The target is a bacterial addiction module toxin of the RelE/StbE family, and the binder is an antibody Fv.

Target sequence: MEYIRKIKVFKTYYKEFYLAQTPEVRTKIDYVIELIKQLDRVPKSYFKQIEGVSGLFEIRVEYAGNIYRIFCCNDEGQLVILFNGFQKKSQKTPSDEIKRAKAIMNEYFNSKKG

Starting design: VH: QVQLVQSGAEVKKPGASVKVSCKGSGYNFKINRIHWVRQAPGQRLEWIGEIRPKTGNTKYNQKFKGRVTLTVDISASTAYMELSSLRSEDTAVYYCARETFGIFGPSLDIWGQGTLVTVSS VL: DVVMTQSPLSLPVTPGEPASISCRSSQSLLTSDVDNKLNWYLQKPGQSPQLLIYGAFLRASGVPDRFSGSGSGTDFTLKISRVEAEDVGVYYCMQSAQGPPTFGQGTKVEIK

Modelled complex:
């Protein structure tokens, strides 16, 4: 069976997040992204649209009681573009992270204008 | 515990065939590609091919084209490599290995213990 | 096929001292999708290979932090900050960026 979705990264945002994680967390992130590539219907426990921001989604990862979120968008051709991510270590407001992700998403779609 | 366990050593004559098994446990066998790699005595590792268990799709090193067949039995969580028309140059340790996921560097994170195949007259 | 060339091929070391292994590819491992699909493996005596580094610099799970990888494009390095007796064996680089996966010749690390 072929992959249903294709994954790409935009600039270095995802890479910077990924590099900050431990090997074990990286393994879990990679597994969740693989499920997103393969499953026709991805459970909301892994992949969910951000309320109030059209086109913005989050990839949801948990490992050993720690919570991670990776923002992304869909593009044409079943393409998922990965943006930034963060770990919920403190009470840092989700709205600041969502604002950052929305800015990156705008940057992505603006870069496609020619 | 994630592991790949291979079948035991084989001694074969030139012109024969050998079929090596590779049983996976501790993970969802069907979603990772399985690679086969060999190492002749004192030589570097050499990639033979890969199979995606879920689909049966294969890719082969052209060096082995026509002589190697990769198959899987999903219900037994077992991959197989069959190498035919054996030559003395095929004497090597044969490994199966699981391909990881990831966009930064898919890699072979779990290896079987190896199966020595000796081809002698 | 991409040719992987390692140096040195033999590396005698004193325990507690650093070690450095070079790997060069005949073609750039930078791709349009994700850069530097370059792995490092250790094959200890009598054992199967074990993954140390993927993506040129990412440590695999369970690998001690004395191992580090670096490099980009065609030139890559594996470093061991302080060699321990358990680190002896043959180190291989492998590319999976272009065409069939290919391995370097190996670098034998041994205690002198």
């Amino acid at each position: 069976m072929e992959y249903i979705r294709k994954i790409k990264v935009f600039k270095t945002y995802y890479k910077e997040f990924y590099l900050a994680q431990t090997p074990e967390v990286r393994t879990k992130i990679d597994y969740v992204i693989e499920l997103i590539k393969q499953l026709d219907r991805v459970p909301k426990s892994y992949f969910k649209q951000i309320e109030g921001v059209s086109g913005l989604f989050e990839i949801r990862v948990e490992y050993a009681g720690n919570i991670y979120r990776i923002f992304c968008c869909n593009d044409e051709g079943q393409l998922v573009i990965l943006f930034n991510g963060f770990q919920k270590k403190s009470q840092k407001t989700p709205s600041d992270e969502i604002k950052r992700a929305k800015a990156i998403m705008n940057e992505y779609f603006n870069s496609k204008k020619g | 515990q994630v592991q790949l366990v291979q079948s035991g050593a084989e001694v074969k004559k030139p012109g024969a065939s050998v079929k090596v098994s590779c049983k996976g446990s501790g993970y969802n066998f069907k979603i990772n590609r399985i690679h086969w790699v060999r190492q002749a005595p004192g030589q570097r590792l050499e990639w033979i091919g890969e199979i995606r268990p879920k689909t049966g799709n294969t890719k082969y090193n052209q060096k082995f084209k026509g002589r190697v067949t990769l198959t899987v039995d999903i219900s037994a969580s077992t991959a197989y490599m069959e190498l035919s028309s054996l030559r003395s140059e095929d004497t090597a340790v044969y490994y199966c290995a699981r391909e990881t996921f990831g966009i930064f560097g898919p890699s072979l994170d779990i290896w079987g213990q190896g199966t020595l195949v000796t081809v002698s007259s | 096929d991409v040719v992987m060339t390692q140096s040195p091929l033999s590396l005698p070391v004193t325990p507690g001292e650093p070690a450095s292994i070079s790997c060069r590819s005949s073609q750039s491992l930078l791709t349009s999708d994700v850069d530097n699909k370059l792995n490092w493996y250790l094959q200890k005596p009598g054992q199967s290979p074990q993954l140390l580094i993927y993506g040129a610099f990412l440590r695999a799970s369970g690998v001690p932090d004395r191992f580090s990888g670096s490099g980009s494009g065609t030139d890559f390095t594996l470093k061991i900050s302080r060699v321990e007796a358990e680190d002896v064996g043959v180190y291989y680089c492998m590319q999976s960026a272009q065409g069939p996966p290919t391995f370097g010749q190996g670098t034998k690390v041994e205690i002198k």

Numbering runs sequentially along each chain rather than by an antibody scheme. Binder residues are marked VH or VL, and unmarked residues belong to the target.

The site is mostly helical, spanning Y14 to Q38, with additions from strands (I7, V9, L82) and the N-terminal loop. In the starting design, CDR-H3 sets VH F101 against D30, Y31 and E34, VH I103 against I7 and Y14, and VH F104 against K15 and Y18. CDR-L2 covers Y18, L19, E24 and R26. All structures and effects on binding here are computational predictions, not measurements.

## VH K54D + VL D33L

The predicted effect of VH K54D + VL D33L on binding is a probable impairment. VH K54 in CDR-H2 grazes Q38, whereas the aspartate has no lasting contact. In CDR-L1, VL L33 rests against K8, which the original aspartate only brushed. Both edits change charge, which may outweigh the added packing, but their effects cannot be separated. The starting design remains the parent sequence.

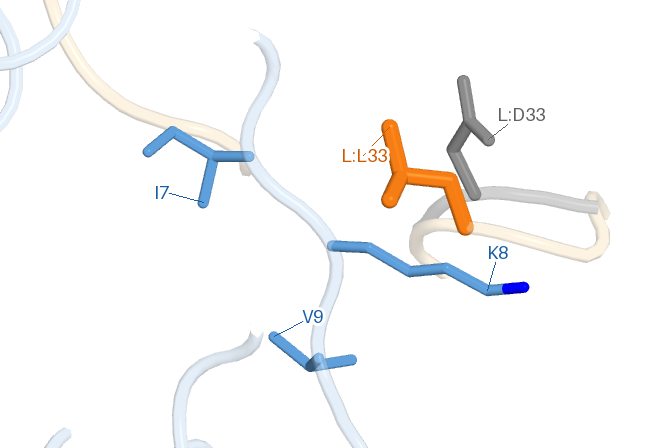
VL D33L beside target I7, K8 and V9, with the old side chain gray, the new one orange and target residues blue. Only one of the repeated predictions is pictured each time, with dashes for its possible hydrogen bonds; the description keeps to bonds found in a majority of the models.

## VH I31S + VH F101V

Relative to the parent sequence, VH I31S + VH F101V is predicted to make a much poorer binder. In the parent, VH I31 in CDR-H1 and VH F101 both lie against Y31. The variant cannot be placed reliably, so its contacts are unknown. Shrinking both side chains plausibly removes too much nonpolar surface from this helix.

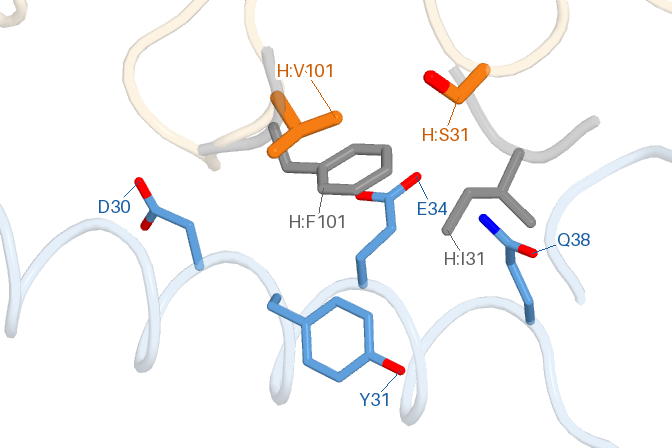
VH I31S + VH F101V with target D30, Y31, E34 and Q38.

## VH T55S + VH F101V

As far as predicted binding goes, VH T55S + VH F101V is detrimental. Neither threonine nor serine at VH 55 in CDR-H2 engages the target consistently. VH V101 keeps D30 and E34 but no longer reaches Y31, suggesting that contact between the two aromatic rings is useful.

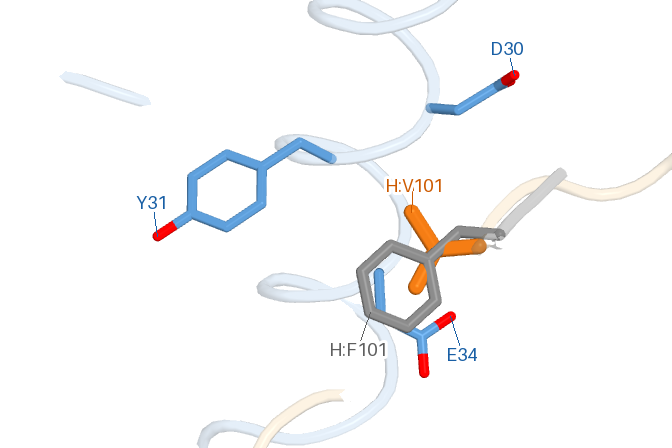
VH F101V with target D30, Y31 and E34.

## VH F101Y + VH F104P

For VH F101Y + VH F104P, the prediction is a large impairment. The parent's phenylalanines cover the patches around Y31 and Y18, while the variant has no dependable bound arrangement. Tyrosine adds a hydroxyl that needs accommodating, and proline removes an aromatic ring and constrains the CDR-H3 backbone. Proline is the more drastic change, though either could be responsible.

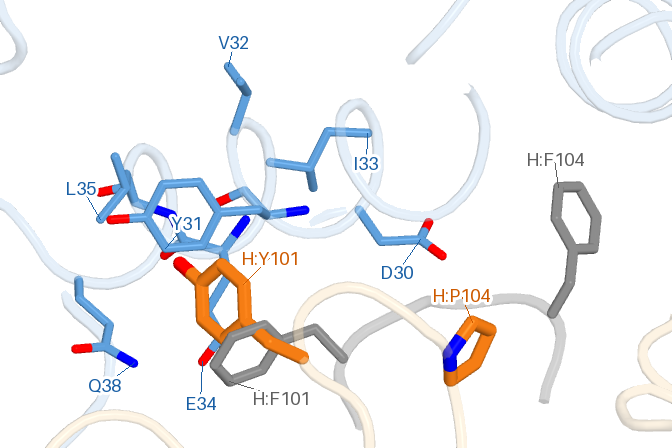
VH F101Y + VH F104P laid onto the parent's pose, with target D30 through L35 and Q38.

## VH R52Y + VL S61G

Compared with the parent sequence, VH R52Y + VL S61G is expected to give a roughly equivalent binder. VH R52 in CDR-H2 only skims Y3 and Q38. The tyrosine lies against E2 and hydrogen bonds to Q38, and VH N57 gains a hydrogen bond to E2. In CDR-L2, glycine loses the hydrogen bond from VL S61 to E24 and merely grazes P23. Gains and losses may cancel, and neither edit is kept.

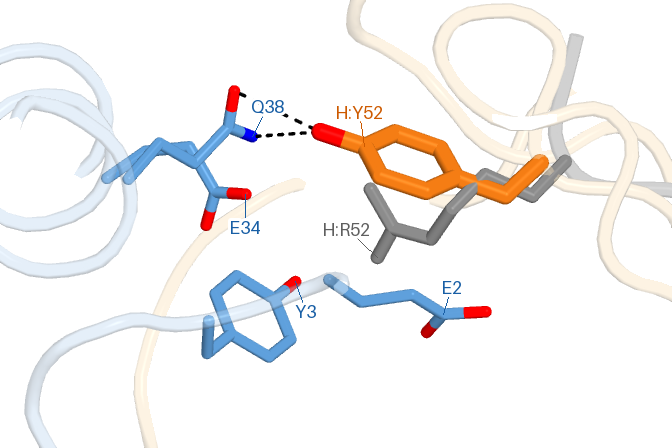
VH R52Y with target E2, Y3, E34 and Q38.

## VH F101V + VL R59Q

For modelled binding, VH F101V + VL R59Q is detrimental. Valine again gives up Y31. VL R59 in CDR-L2 lightly touches P23 and R26, while the glutamine hydrogen bonds to R26 through its backbone. All three variants carrying VH F101V fare worse, which points to the valine, although it is never tested alone.

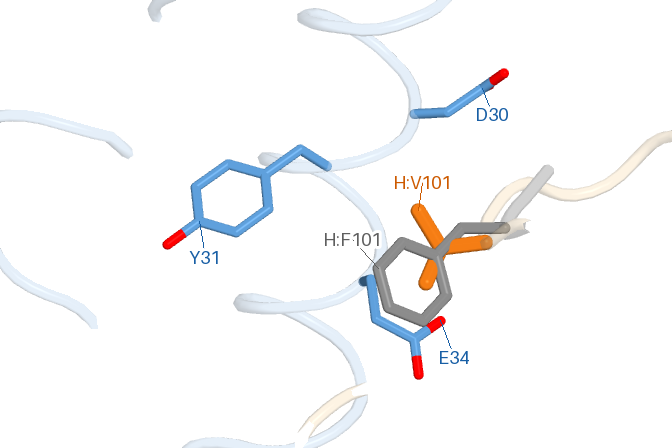
VH F101V beside target D30, Y31 and E34.

## VH G102N + VL D33I

VH G102N + VL D33I computes as a probable wash. VH G102 in CDR-H3 brushes D30, and asparagine adds only a glancing contact with Y18. VL I33 loses the aspartate's slight contact with K8. The binder also shifts: VH I31 gains packing with E34 and L35 and a backbone hydrogen bond to Q38, while VH F101 leaves D30 and Y31. This looks like an even trade, and the parent sequence stays.

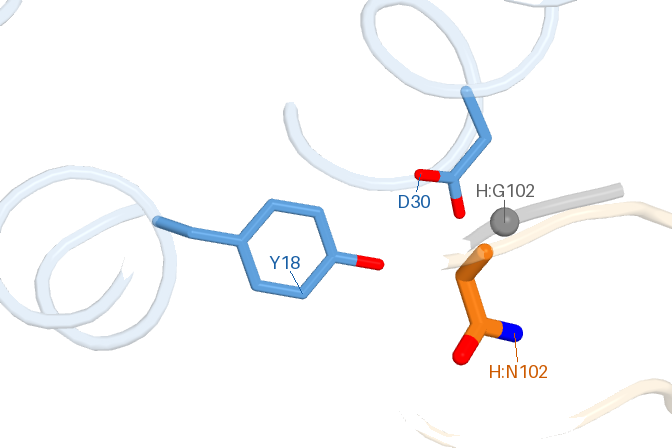
VH G102N with target Y18 and D30.

## VL L58E + VL S61I

Relative to the parent sequence, VL L58E + VL S61I makes a far poorer predicted binder. VL L58 normally nestles against Y18, L19 and R26, and VL S61 hydrogen bonds to E24. No trustworthy placement emerges for the variant. Glutamate probably suits the largely nonpolar patch badly despite the nearby R26, and isoleucine has no hydroxyl to offer E24.

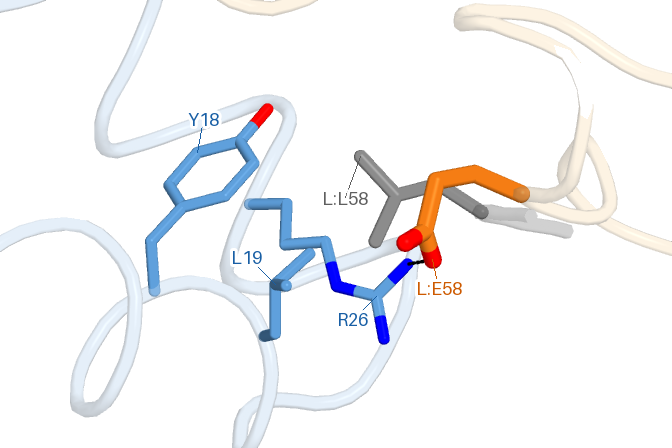
VL L58E with target Y18, L19 and R26.

## VH R33K + VH G102Y

As far as binding the target goes, VH R33K + VH G102Y is predicted to be detrimental. Lysine loses the faint contact that VH R33 in CDR-H1 makes with Y3. VH Y102 presses against D30, which glycine only brushed. VH I31 gains packing with L35, and both it and VH K54 gain hydrogen bonds with Q38. These mostly added contacts do not explain the decline.

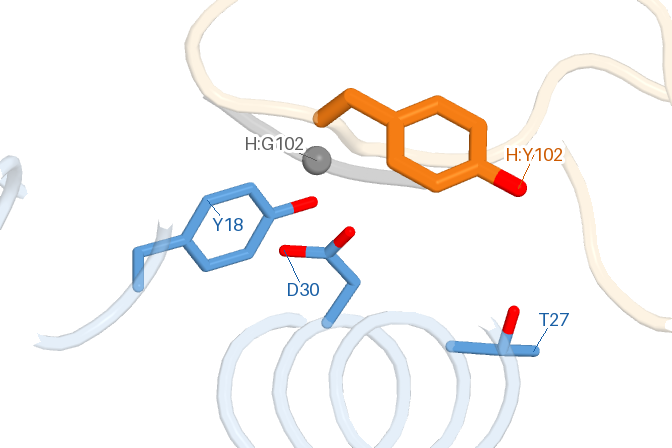
VH G102Y with target Y18, T27 and D30.

## VH K54M + VL F57I

The computed effect of VH K54M + VL F57I is a probable improvement. Methionine grazes Q38 as lysine did, and in CDR-L2 isoleucine sits against L19 as phenylalanine did, so the contacts offer no clear reason. A branched aliphatic side chain may fit L19 better, or removing the charge at VH 54 may help. Both edits enter the parent sequence.

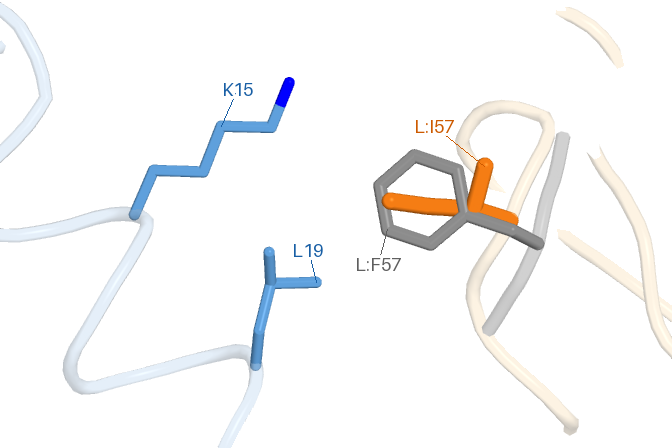
VL F57I with target K15 and L19.

## VH F104L + VL L58T

Against the new parent sequence, VH F104L + VL L58T is expected to make a much poorer binder. VH F104 now contacts Y14, K15 and Y18, and leucine loses K15. Threonine at VL 58 keeps R26 but gives up Y18 and L19. Both edits thin the packing on the same helical stretch, a likely cause of the large drop.

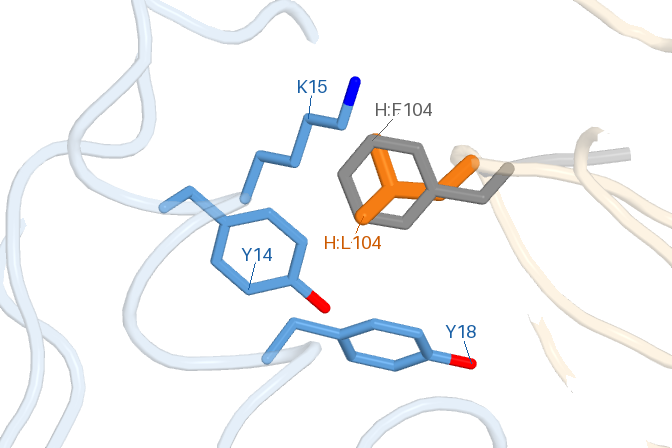
VH F104L with target Y14, K15 and Y18.

## VH N57W + VL D33I

For predicted binding, VH N57W + VL D33I is about neutral. VH N57 in CDR-H2 has no stable contact, and the bulky tryptophan only skims E2. VL 33 goes from brushing K8 to resting against K11, while VL V34 gains packing with T12 and K15 and a backbone hydrogen bond to K15. The extra contacts bring no evident benefit, and the edits are dropped.

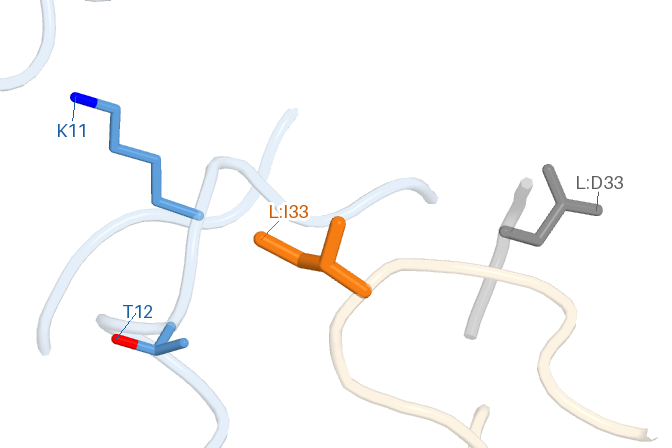
VL D33I with target K11 and T12, the parent laid onto the variant's pose.

## VH F101L + VH I103H

VH F101L + VH I103H is modelled as a probable impairment. Leucine retains D30, Y31 and E34, while histidine exchanges I7 and Y14 for V9. Elsewhere, VH M54 settles against Q38, and hydrogen bonds form from the VL V34 backbone to K15 and from framework VL Y54 to R26. The more polar histidine may suit the I7 and Y14 patch poorly, though losing the ring at VH 101 could also matter.

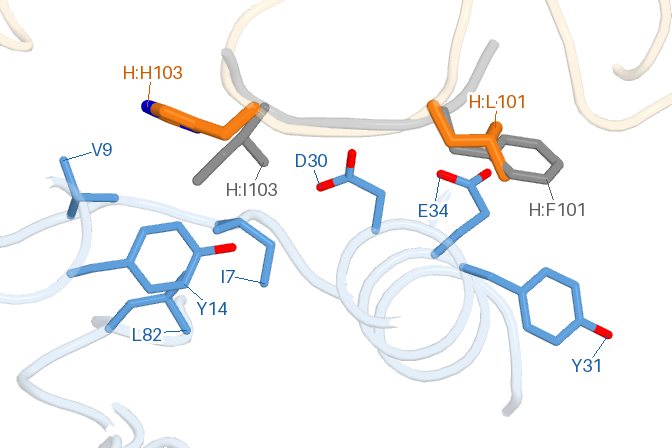
VH F101L + VH I103H with target I7, V9, Y14, D30, Y31, E34 and L82.

## VH I31L + VL R59Q

Relative to the parent sequence, VH I31L + VL R59Q is predicted to make a better binder. In this parent VH I31 only grazes Q38, and leucine extends that light contact to Y31 and E34. VH R52 also gains packing with Y3. VL 59 keeps its backbone hydrogen bond to R26, and glutamine may ease repulsion between the two arginines. Neither edit can be credited alone, and both are kept.

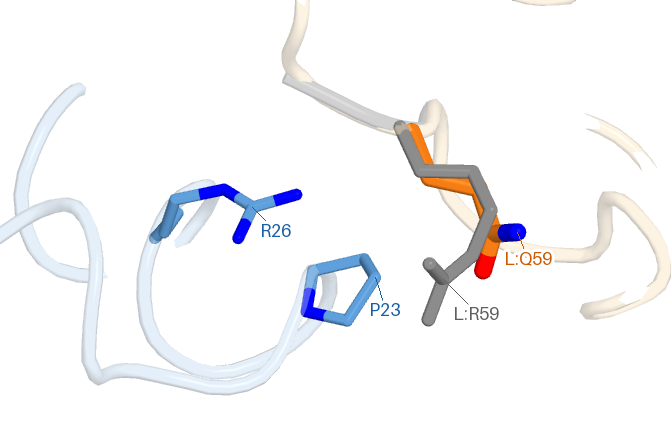
VL R59Q with target P23 and R26.

## What the target wants

The best design carries VH I31L + VH K54M + VL F57I + VL R59Q. It is predicted to bind far better than the start, with moderate confidence in the modelled interface.

Final design: VH: QVQLVQSGAEVKKPGASVKVSCKGSGYNFKLNRIHWVRQAPGQRLEWIGEIRPMTGNTKYNQKFKGRVTLTVDISASTAYMELSSLRSEDTAVYYCARETFGIFGPSLDIWGQGTLVTVSS VL: DVVMTQSPLSLPVTPGEPASISCRSSQSLLTSDVDNKLNWYLQKPGQSPQLLIYGAILQASGVPDRFSGSGSGTDFTLKISRVEAEDVGVYYCMQSAQGPPTFGQGTKVEIK

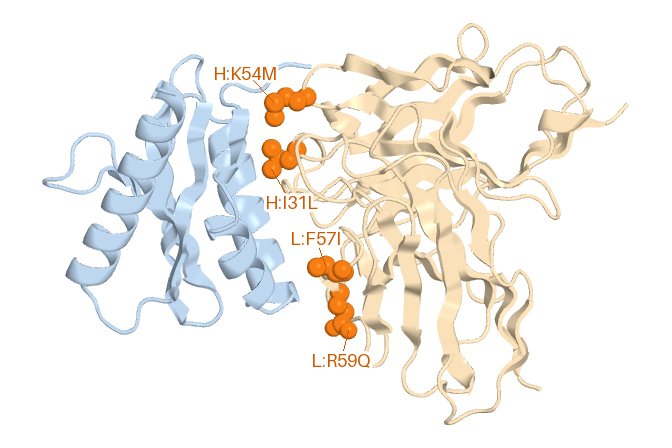
The final complex, with the target pale blue, the binder pale orange and side chains that differ from the start as orange spheres.

The predictions favor a hydrophobic core built from CDR-H3 and CDR-L2: phenylalanine at VH 101 against D30, Y31 and E34, isoleucine at VH 103 against I7 and Y14, phenylalanine at VH 104 against Y14, K15 and Y18, and leucine at VL 58 against Y18, L19 and R26.

Polar contacts surround this core in the final model. VH R33 hydrogen bonds to Y3, VH R52 to the E2 backbone, VL Y54 to Y18 and R26, and VL S61 to E24, while VL D35 forms a salt bridge with K15. The favored edits, tested in pairs, also lie around the core: leucine at VH 31 with glutamine at VL 59, and methionine at VH 54 with isoleucine at VL 57.

The predictions argue against making core residues smaller or more polar, since every variant that alters one fares worse. They give no support to hydrophobic replacements at VL 33 or larger residues at VH 102, even where these add contacts.